# Side-chain replacements in a minibinder against Flavobacterium OsmC

The site studied on the osmotically inducible protein OsmC from Flavobacterium posed a problem of mixed chemistry. Aliphatic and aromatic side chains lay among charged and polar groups, many of them basic, on a surface formed by strands, a helix and a short loop. A binder had to cover the nonpolar parts while leaving the polar groups either paired or in contact with water.

Target sequence: MKTSQEYQVDLECQLNGTAKVSAVIFNNDIEVSSYSCLKNLDENAWSAEHLFLAAVESSYMTAFFNTAKHKGIKFKKFKSSARAAILLSDEFSEITDIVLRPMAVIEESKMINKTLKIFSICKEHCLVLKALNVRLHIFPSVSLE

Starting binder, 74 residues: MKIEAIPDPLNPAANEIFDADAELYTLPDGTRVARLTLRNKDGTIKVEAQAFDDEYFSVQIGNTPYLIPASKLE

In silico complex, binder last:
């Protein structure tokens, strides 16, 4: 049997103040930037582009955690950085490429190849990336503790 | 053979070019691996690269991850 799940976020921007994204199930809002809301530079506001990269990062991490659990692969730490290439023109802008640099810290050198394989598997199982028409580049690393 | 190791697809000037010897083999789980001897003017490096997808092998040189086009190794 097929089931569906729904996710909802809401945005409110006061033209003299801040823009915030919220969801009913969360206690905290995300402060986001808006051209109409910026009287002074807001150093704590997330751009749409940064929110997009954060979603990619979170989705890839979740795929990694789930895949590692299924395969019984243990790791001590996970971290990642992400960059996006944007094609700009007078008529539109488009994100064309995403570069991810995920890193896992593990204890045993014999597990390096298996851990690297998880990064490859996660490229195909990232929920957010399946919804996008972008070229994804993964530059994985594994280090030993 | 000559290979081009890519550390950043958005900055081709950072690519490193090596003369390489490669020994290819397959792990029991089907993962393709290349044992590489990489040579340039700075010296010789021995590393293992692992097939990441159909297009690339991944390899770590020092602390930096690189991609190598699979078509260059296979």
């Amino acid at each position: 049997m097929k089931t569906s799940q729904e996710y909802q976020v809401d945005l409110e921007c006061q033209l003299n103040g801040t823009a915030k994204v919220s969801a009913v199930i969360f206690n905290n809002d995300i402060e986001v930037s808006s051209y109409s809301c910026l009287k002074n530079l807001d150093e704590n506001a997330w751009s749409a582009e940064h929110l997009f990269l954060a979603a990619v990062e979170s989705s890839y991490m979740t795929a990694f955690f789930n895949t590692a659990k299924h395969k019984g692969i243990k790791f001590k730490k996970f971290k990642s950085s992400a960059r996006a290439a944007i094609l700009l023109s007078d008529e539109f802008s488009e994100i064309t490429d995403i570069v991810l640099r995920p890193m896992a810290v593990i204890e045993e050198s014999k597990m390096i190849n298996k851990t690297l394989k998880i990064f490859s598997i996660c490229k195909e199982h990232c929920l957010v990336l399946k919804a996008l028409n972008v070229r994804l580049h993964i530059f994985p690393s594994v280090s030993l503790e | 053979m000559k290979i081009e190791a890519i550390p950043d697809p958005l900055n081709p000037a950072a690519n490193e070019i090596f003369d390489a010897d490669a020994e290819l083999y397959t792990l029991p789980d089907g993962t393709r691996v290349a044992r590489l001897t990489l040579r340039n003017k700075d010296g010789t490096i021995k590393v293992e690269a692992q097939a990441f997808d159909d297009e690339y092998f991944s390899v770590q040189i020092g602390n930096t991850p690189y991609l190598i086009p699979a078509s260059k190794l296979e």

Every structure and binding outcome described here was predicted by computation, and none was measured.

In the starting model, a binder loop lay against the target's strands. The backbone of Pro7 hydrogen-bonded to target Arg101, Asp8 formed a salt bridge with target Arg83, and Pro9 and Leu10 rested around target Val99. From the binder's strands, Leu27, Gln50, Phe52 and Asp53 met the target helix, while Ser58, Gln60, Pro65 and Leu67 lined the target segment from Phe139 to Val142. Each mutant was made from, and compared with, the best design up to that point, termed the reference.

## Leu10→Arg

For predicted binding to the target, Leu10→Arg was very harmful. In the binder loop, leucine had rested against target Ala85, Asp97 and Val99, whereas the mutant could not be placed on the target reliably. Although arginine could in principle pair with Asp97, it probably fitted the small nonpolar patch poorly and brought positive charge close to target Arg83. The starting design remained the reference.

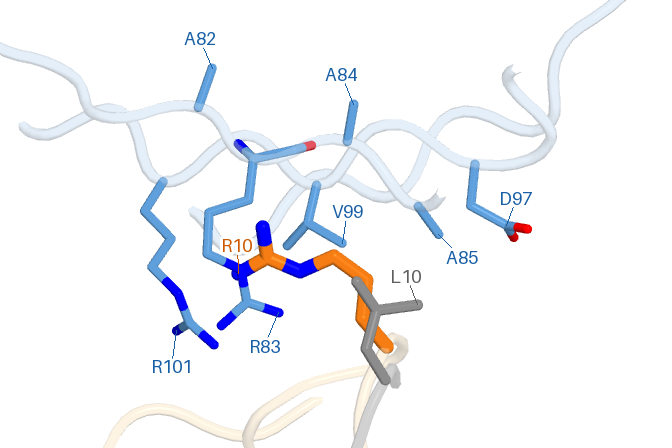
Leu10→Arg, overlaid on the earlier pose, with the old side chain in gray, the new one in orange and target residues including Arg83, Ala85, Asp97 and Val99 in blue. Each close-up shows one of several predicted models, with close polar atoms joined by dashes; the text counts only contacts that most of the models share.

## Asp42→Asn

Relative to the reference, Asp42→Asn greatly strengthened the predicted association with the target. Neither residue made a lasting target contact from this binder loop, but elsewhere binder Gln50 gained a further hydrogen bond to target Asn113. Removing a negative charge may have acted indirectly, although the contacts did not explain the size of the gain. This mutant became the reference.

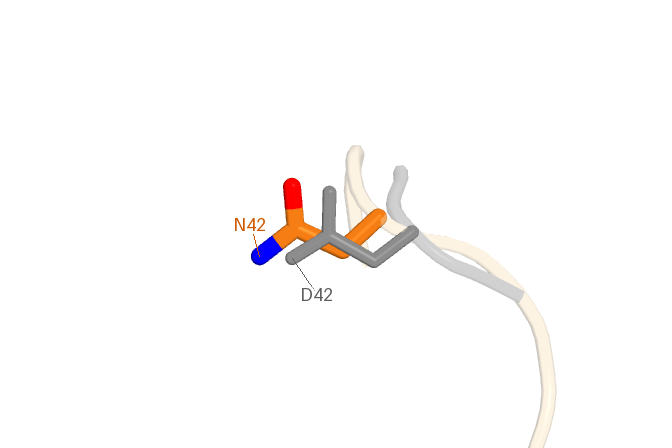
Asp42→Asn, with no target residue near enough to be shown.

## Thr31→Ile + Leu67→Lys

Relative to the reference, Thr31→Ile + Leu67→Lys was predicted to be highly detrimental to binding. Thr31, on the binder's third strand, had hydrogen-bonded to target Lys117, and Leu67, on the sixth, had lain against target Phe139. No dependable complex emerged for the mutant. The pair removed a hydroxyl group and placed a charge beside an aromatic ring, but this comparison could not separate the two effects. The pair was discarded.

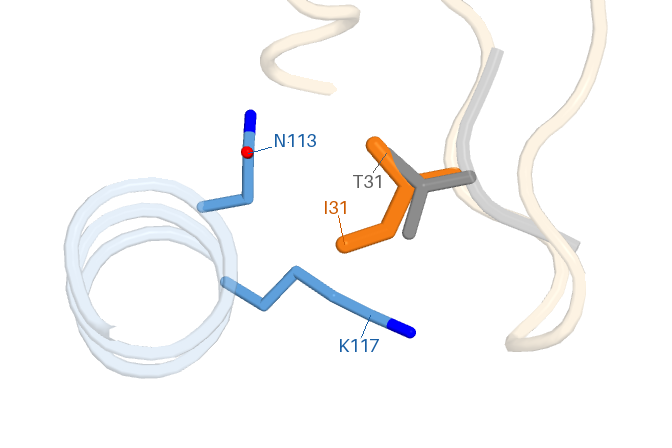
Thr31→Ile, overlaid on the earlier pose, beside target Asn113 and Lys117.

## Thr31→Asp + Tyr66→Val

For modelled binding, Thr31→Asp + Tyr66→Val was severely harmful. Binder Thr31 had bonded to target Lys117, while Tyr66, on the sixth strand, had only grazed target Phe139. The mutant's position on the target was uncertain, so no salt bridge from the new aspartate to Lys117 could be established. Aspartate is poorly suited to strands, and losing the tyrosine ring may have disturbed the binder's own packing, so either could have contributed. Neither was retained.

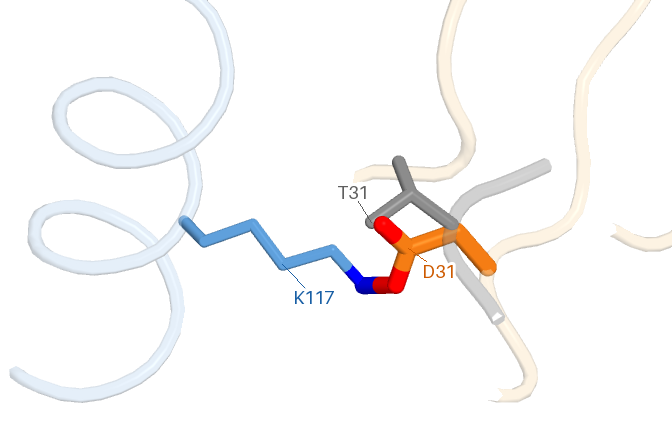
Thr31→Asp beside target Lys117.

## Phe52→Glu

Compared with the reference, Phe52→Glu sharply weakened the computed association. From the binder's fourth strand, Phe52 had nestled among target Phe119, Ser120, Ile138 and Pro140, with its backbone hydrogen-bonded to Ser120. Glutamate yielded no well-defined binding mode. A carboxylate is costly to withdraw from water and probably could not substitute for a ring in these largely nonpolar surroundings. Phe52 was kept.

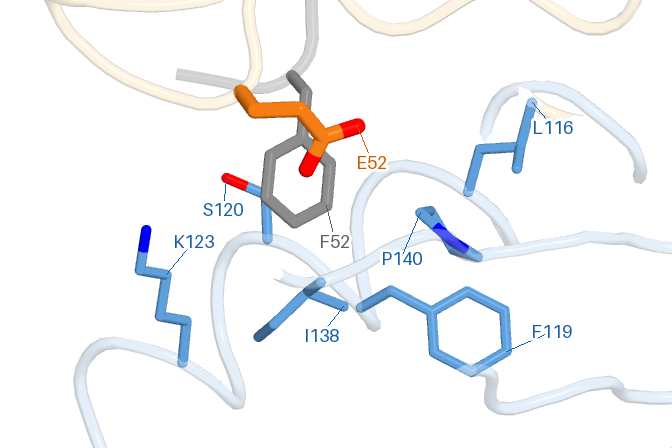
Phe52→Glu among target Leu116, Phe119, Ser120, Lys123, Ile138 and Pro140.

## Ser58→Glu

Ser58→Glu was predicted to be strongly detrimental to binding, relative to the reference. The small serine on the binder's fifth strand had sat against target Pro140, and the mutant had no credible placement. The likely difficulty was a longer, charged side chain beside the proline ring, where it would lose hydration without an obvious partner. The reference was unchanged.

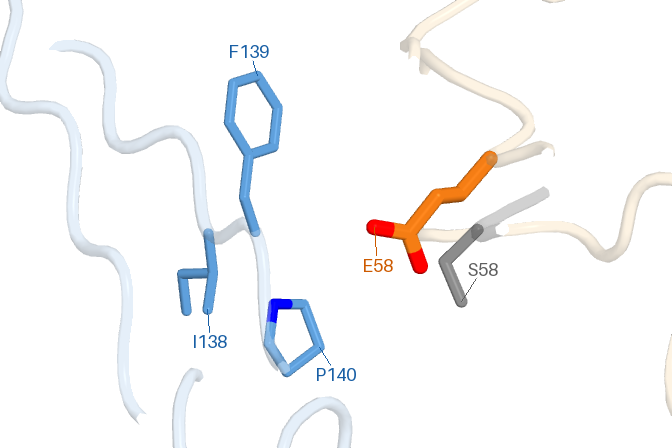
Ser58→Glu beside target Ile138, Phe139 and Pro140.

## Phe52→Val

For computed binding to the target, Phe52→Val was very harmful. The binder's phenylalanine had reached from target Phe119 and Ser120 across to Ile138 and Pro140, and with valine the complex could not be modelled with confidence. Together with the glutamate result, this suggested that nonpolar character alone was insufficient and that the position needed the size or flat shape of the ring. Phe52 again stayed.

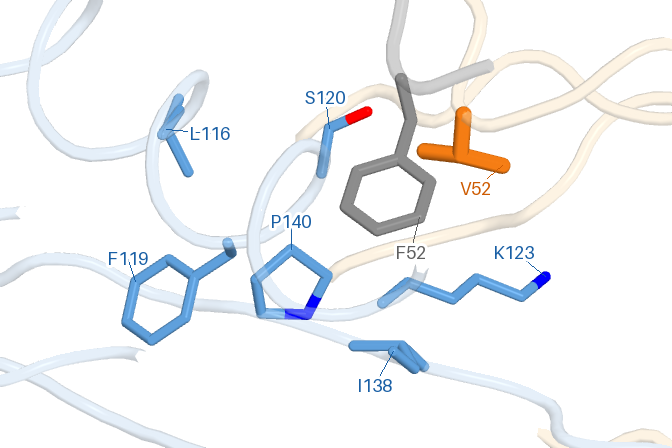
Phe52→Val among target Leu116, Phe119, Ser120, Lys123, Ile138 and Pro140.

## Leu10→Asn

Relative to the reference, Leu10→Asn greatly weakened the modelled association. The binder leucine's fit against target Ala85, Asp97 and Val99 gave way to an uncertain arrangement of the two chains. Asparagine is uncharged and close to leucine in size, so the loss of nonpolar surface offered an explanation common to both the asparagine and arginine mutants. The replacement was dropped.

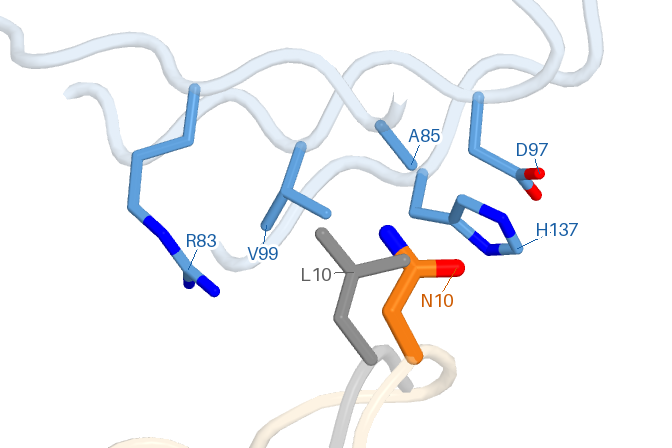
Leu10→Asn, overlaid on the earlier pose, near target Arg83, Ala85, Asp97, Val99 and His137.

## Thr31→Ile

On its own, Thr31→Ile was predicted to be beneficial for binding, relative to the reference. The binder residue exchanged its hydrogen bond to target Lys117 for packing against target Asn113. Isoleucine preserves the β-branching that suits a strand, and its added surface may have been worth more than a hydrogen bond competing with water. The earlier loss with Thr31→Ile + Leu67→Lys therefore pointed to Lys67 or to the combination. The new reference carried Ile31 and Asn42.

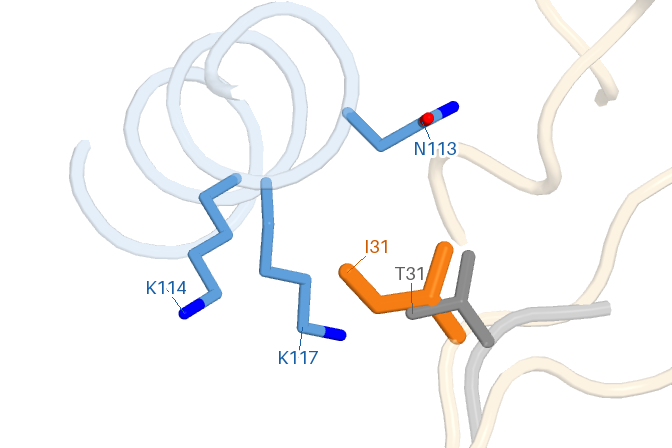
Thr31→Ile beside target Asn113, Lys114 and Lys117.

## Lys46→Asp

For predicted binding, Lys46→Asp was essentially inconsequential. This position on the binder's fourth strand had no persistent contact with the target before or after the replacement, consistent with its tolerance of a charge reversal. The reference kept Lys46.

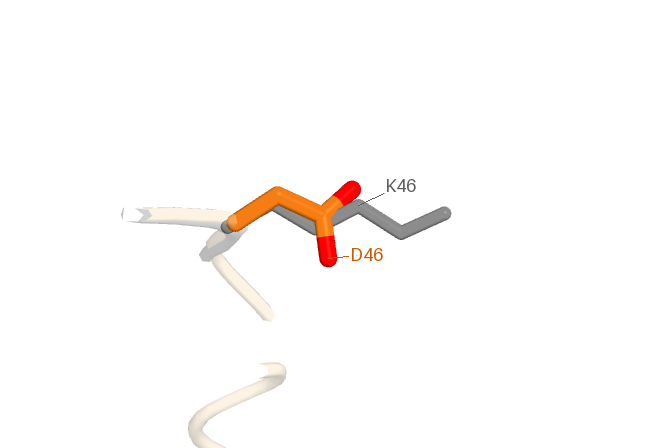
Lys46→Asp, with no target residue close enough to appear.

## Arg35→Asp

Compared with the reference, Arg35→Asp weakened the predicted association. Neither side chain on the binder's third strand engaged the target consistently, yet binder Leu27 lost its packing against target Asn113, and binder Ser58 lost its packing against target Pro140. Arg35 may have helped to hold the strands in the shape that presented those residues. It was retained.

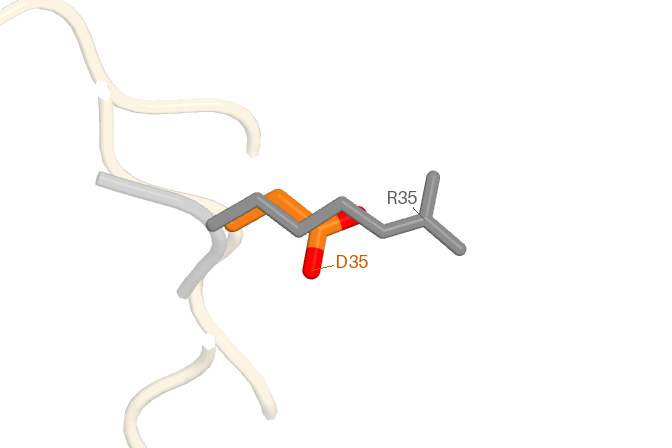
Arg35→Asp, with no target residue within drawing range.

## Pro9→Leu + Pro65→Glu

Relative to the reference, Pro9→Leu + Pro65→Glu was computed to be highly detrimental to binding. Pro9, in the binder loop, had contacted target Val99, His137 and Phe139, and Pro65, on the sixth strand, had also met Phe139. The mutant gave no trustworthy bound structure. A more flexible loop or a new charge beside the aromatic ring could have been responsible, but neither replacement was tested alone. Both prolines stayed.

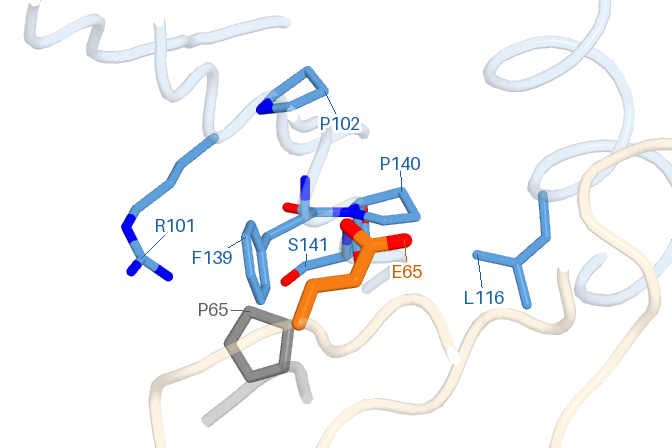
Pro65→Glu, overlaid on the earlier pose, with target residues including Arg101, Phe139, Pro140 and Ser141.

## Ile6→Arg + Asp53→Ile

For modelled binding to the target, Ile6→Arg + Asp53→Ile was very harmful. Ile6, on the binder's first strand, had lightly brushed target Phe139, and Asp53, on the fourth, had formed a salt bridge with target Lys123. The mutant found no convincing position. Removal of the ion pair was a plausible cause, as was the added positive charge near a basic surface, and the two could not be distinguished. Neither replacement was carried forward.

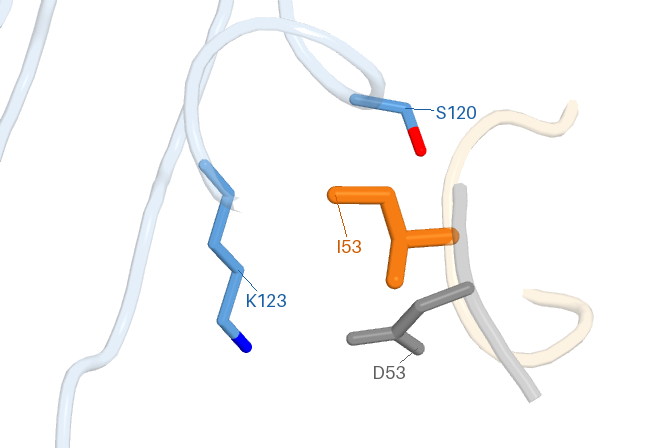
Asp53→Ile beside target Ser120 and Lys123.

## Leu10→Tyr

Relative to the reference, Leu10→Tyr greatly weakened the computed association. The binder shifted on the target, and tyrosine lay against target Pro140 instead of leucine's partners Ala85, Asp97 and Val99. The bulky, hydroxyl-bearing ring apparently did not suit the original patch. All three replacements at this position were consistent with a need for a compact aliphatic side chain, and Leu10 was kept.

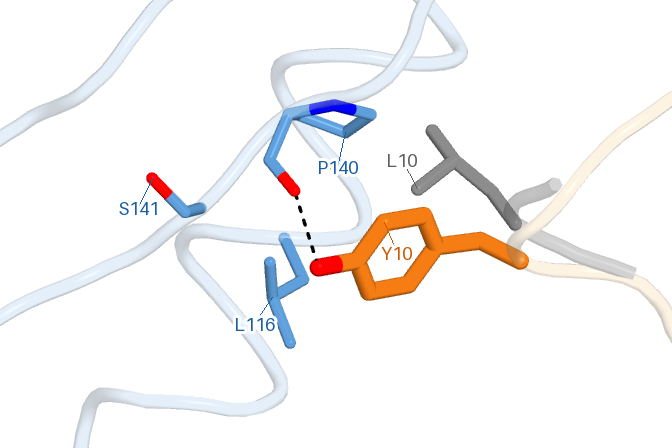
Leu10→Tyr, with the old binder overlaid on the new pose, near target Leu116, Pro140 and Ser141.

## Pro7→Arg + Ser58→Val

Pro7→Arg + Ser58→Val was predicted to be beneficial for binding, relative to the reference. In the binder loop, Arg7 preserved the hydrogen bond to target Arg101, which came from the backbone. Val58 maintained serine's contact with target Pro140 and also reached target Leu116. Elsewhere, binder Ile6 settled against target Phe139, binder Glu48 gained a hydrogen bond to target Asn113, and binder Gln60 regained the packing against target Ser141 seen at the start.

A small, nonpolar, strand-favoring residue plausibly suited position 58, where glutamate had fared badly, but the gain could not be assigned to either replacement alone. Both entered the reference.

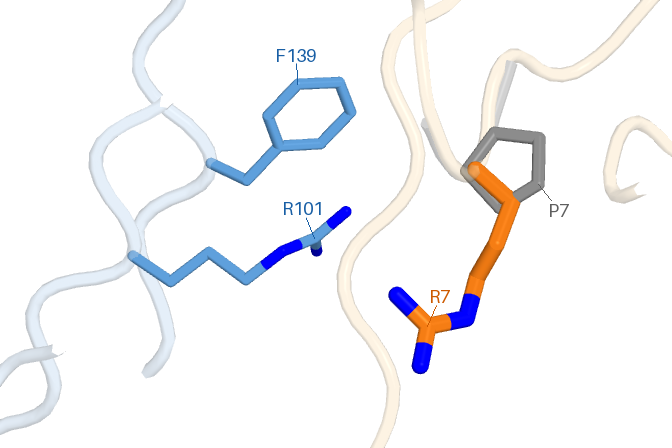
Pro7→Arg beside target Arg101 and Phe139.

## Lys2→Arg + Leu67→Lys

For predicted binding, Lys2→Arg + Leu67→Lys was of little consequence. Position 2, on the binder's first strand, made no stable target contact with either side chain. Lys67 still lay against target Phe139, presumably through its methylene groups, and added a hydrogen bond to the backbone of target Ile138. Possibly offsetting this, binder Val58 lost contact with target Leu116, and binder Pro65 with target Pro140 and Ser141.

Lys67 was thus tolerated alongside Ile31 here, unlike in the earlier double mutant, suggesting that its effect depended on the rest of the sequence. The pair was not adopted.

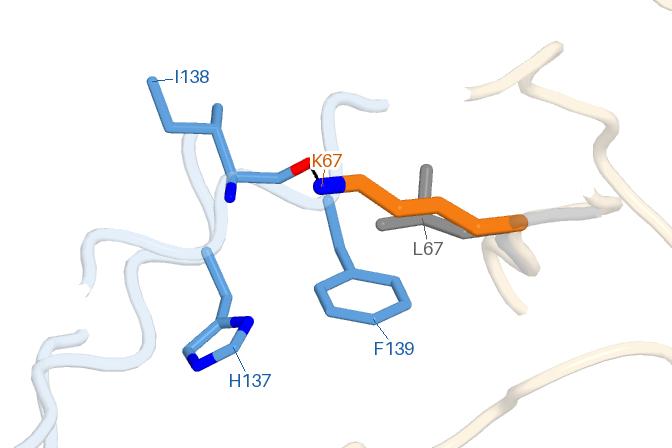
Leu67→Lys beside target His137, Ile138 and Phe139.

## Pro7→Arg + Thr31→Ile + Asp42→Asn + Ser58→Val

The best design overall combined these four replacements. It was predicted to bind far better than the starting design, and its interface was modelled with confidence.

Final sequence: MKIEAIRDPLNPAANEIFDADAELYTLPDGIRVARLTLRNKNGTIKVEAQAFDDEYFVVQIGNTPYLIPASKLE

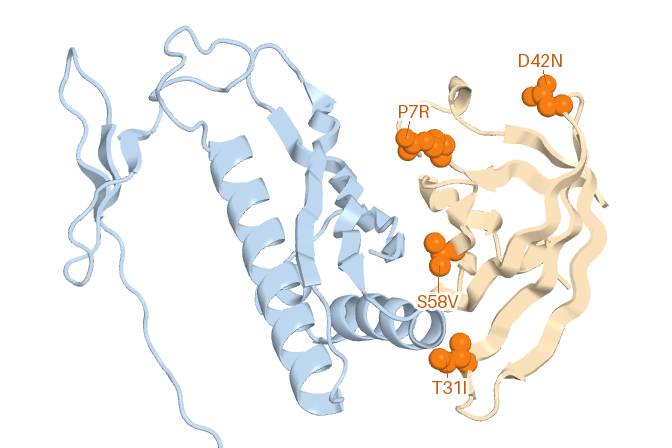
The whole final complex, with the target in pale blue, the binder in pale orange and the side chains that differ from the start as orange spheres.

## What the predictions favored at this site

The clearest preferences were for a compact aliphatic leucine at binder position 10, against target Ala85, Asp97 and Val99, and a large aromatic phenylalanine at position 52, among target Phe119, Ser120, Ile138 and Pro140. Around them, the favored design covered target Phe139 with the nonpolar Ile6, Pro9, Pro65 and Leu67. It also used β-branched nonpolar side chains at position 31, against target Asn113 and Lys114, and at position 58, against target Leu116 and Pro140, although Val58 was introduced only together with Arg7.

Polar contacts, mostly untested individually, completed the modelled interface. Binder Asp8 and Asp53 paired with target Arg83 and Lys123, respectively, and binder Glu48 and Gln50 hydrogen-bonded to target Asn113. Binder Gln60 bonded to the backbone of target Val142, and the backbone of binder Arg7 to target Arg101.

The predictions argued against polar or bulky residues at binder position 10, smaller or charged ones at 52, and glutamate at 58. With less certainty, because the replacements came in pairs, they discouraged removing the prolines at 9 and 65 or the acid at 53. They also favored asparagine over aspartate at 42 and arginine over aspartate at 35, so binder positions without direct target contacts could not be assumed to be neutral.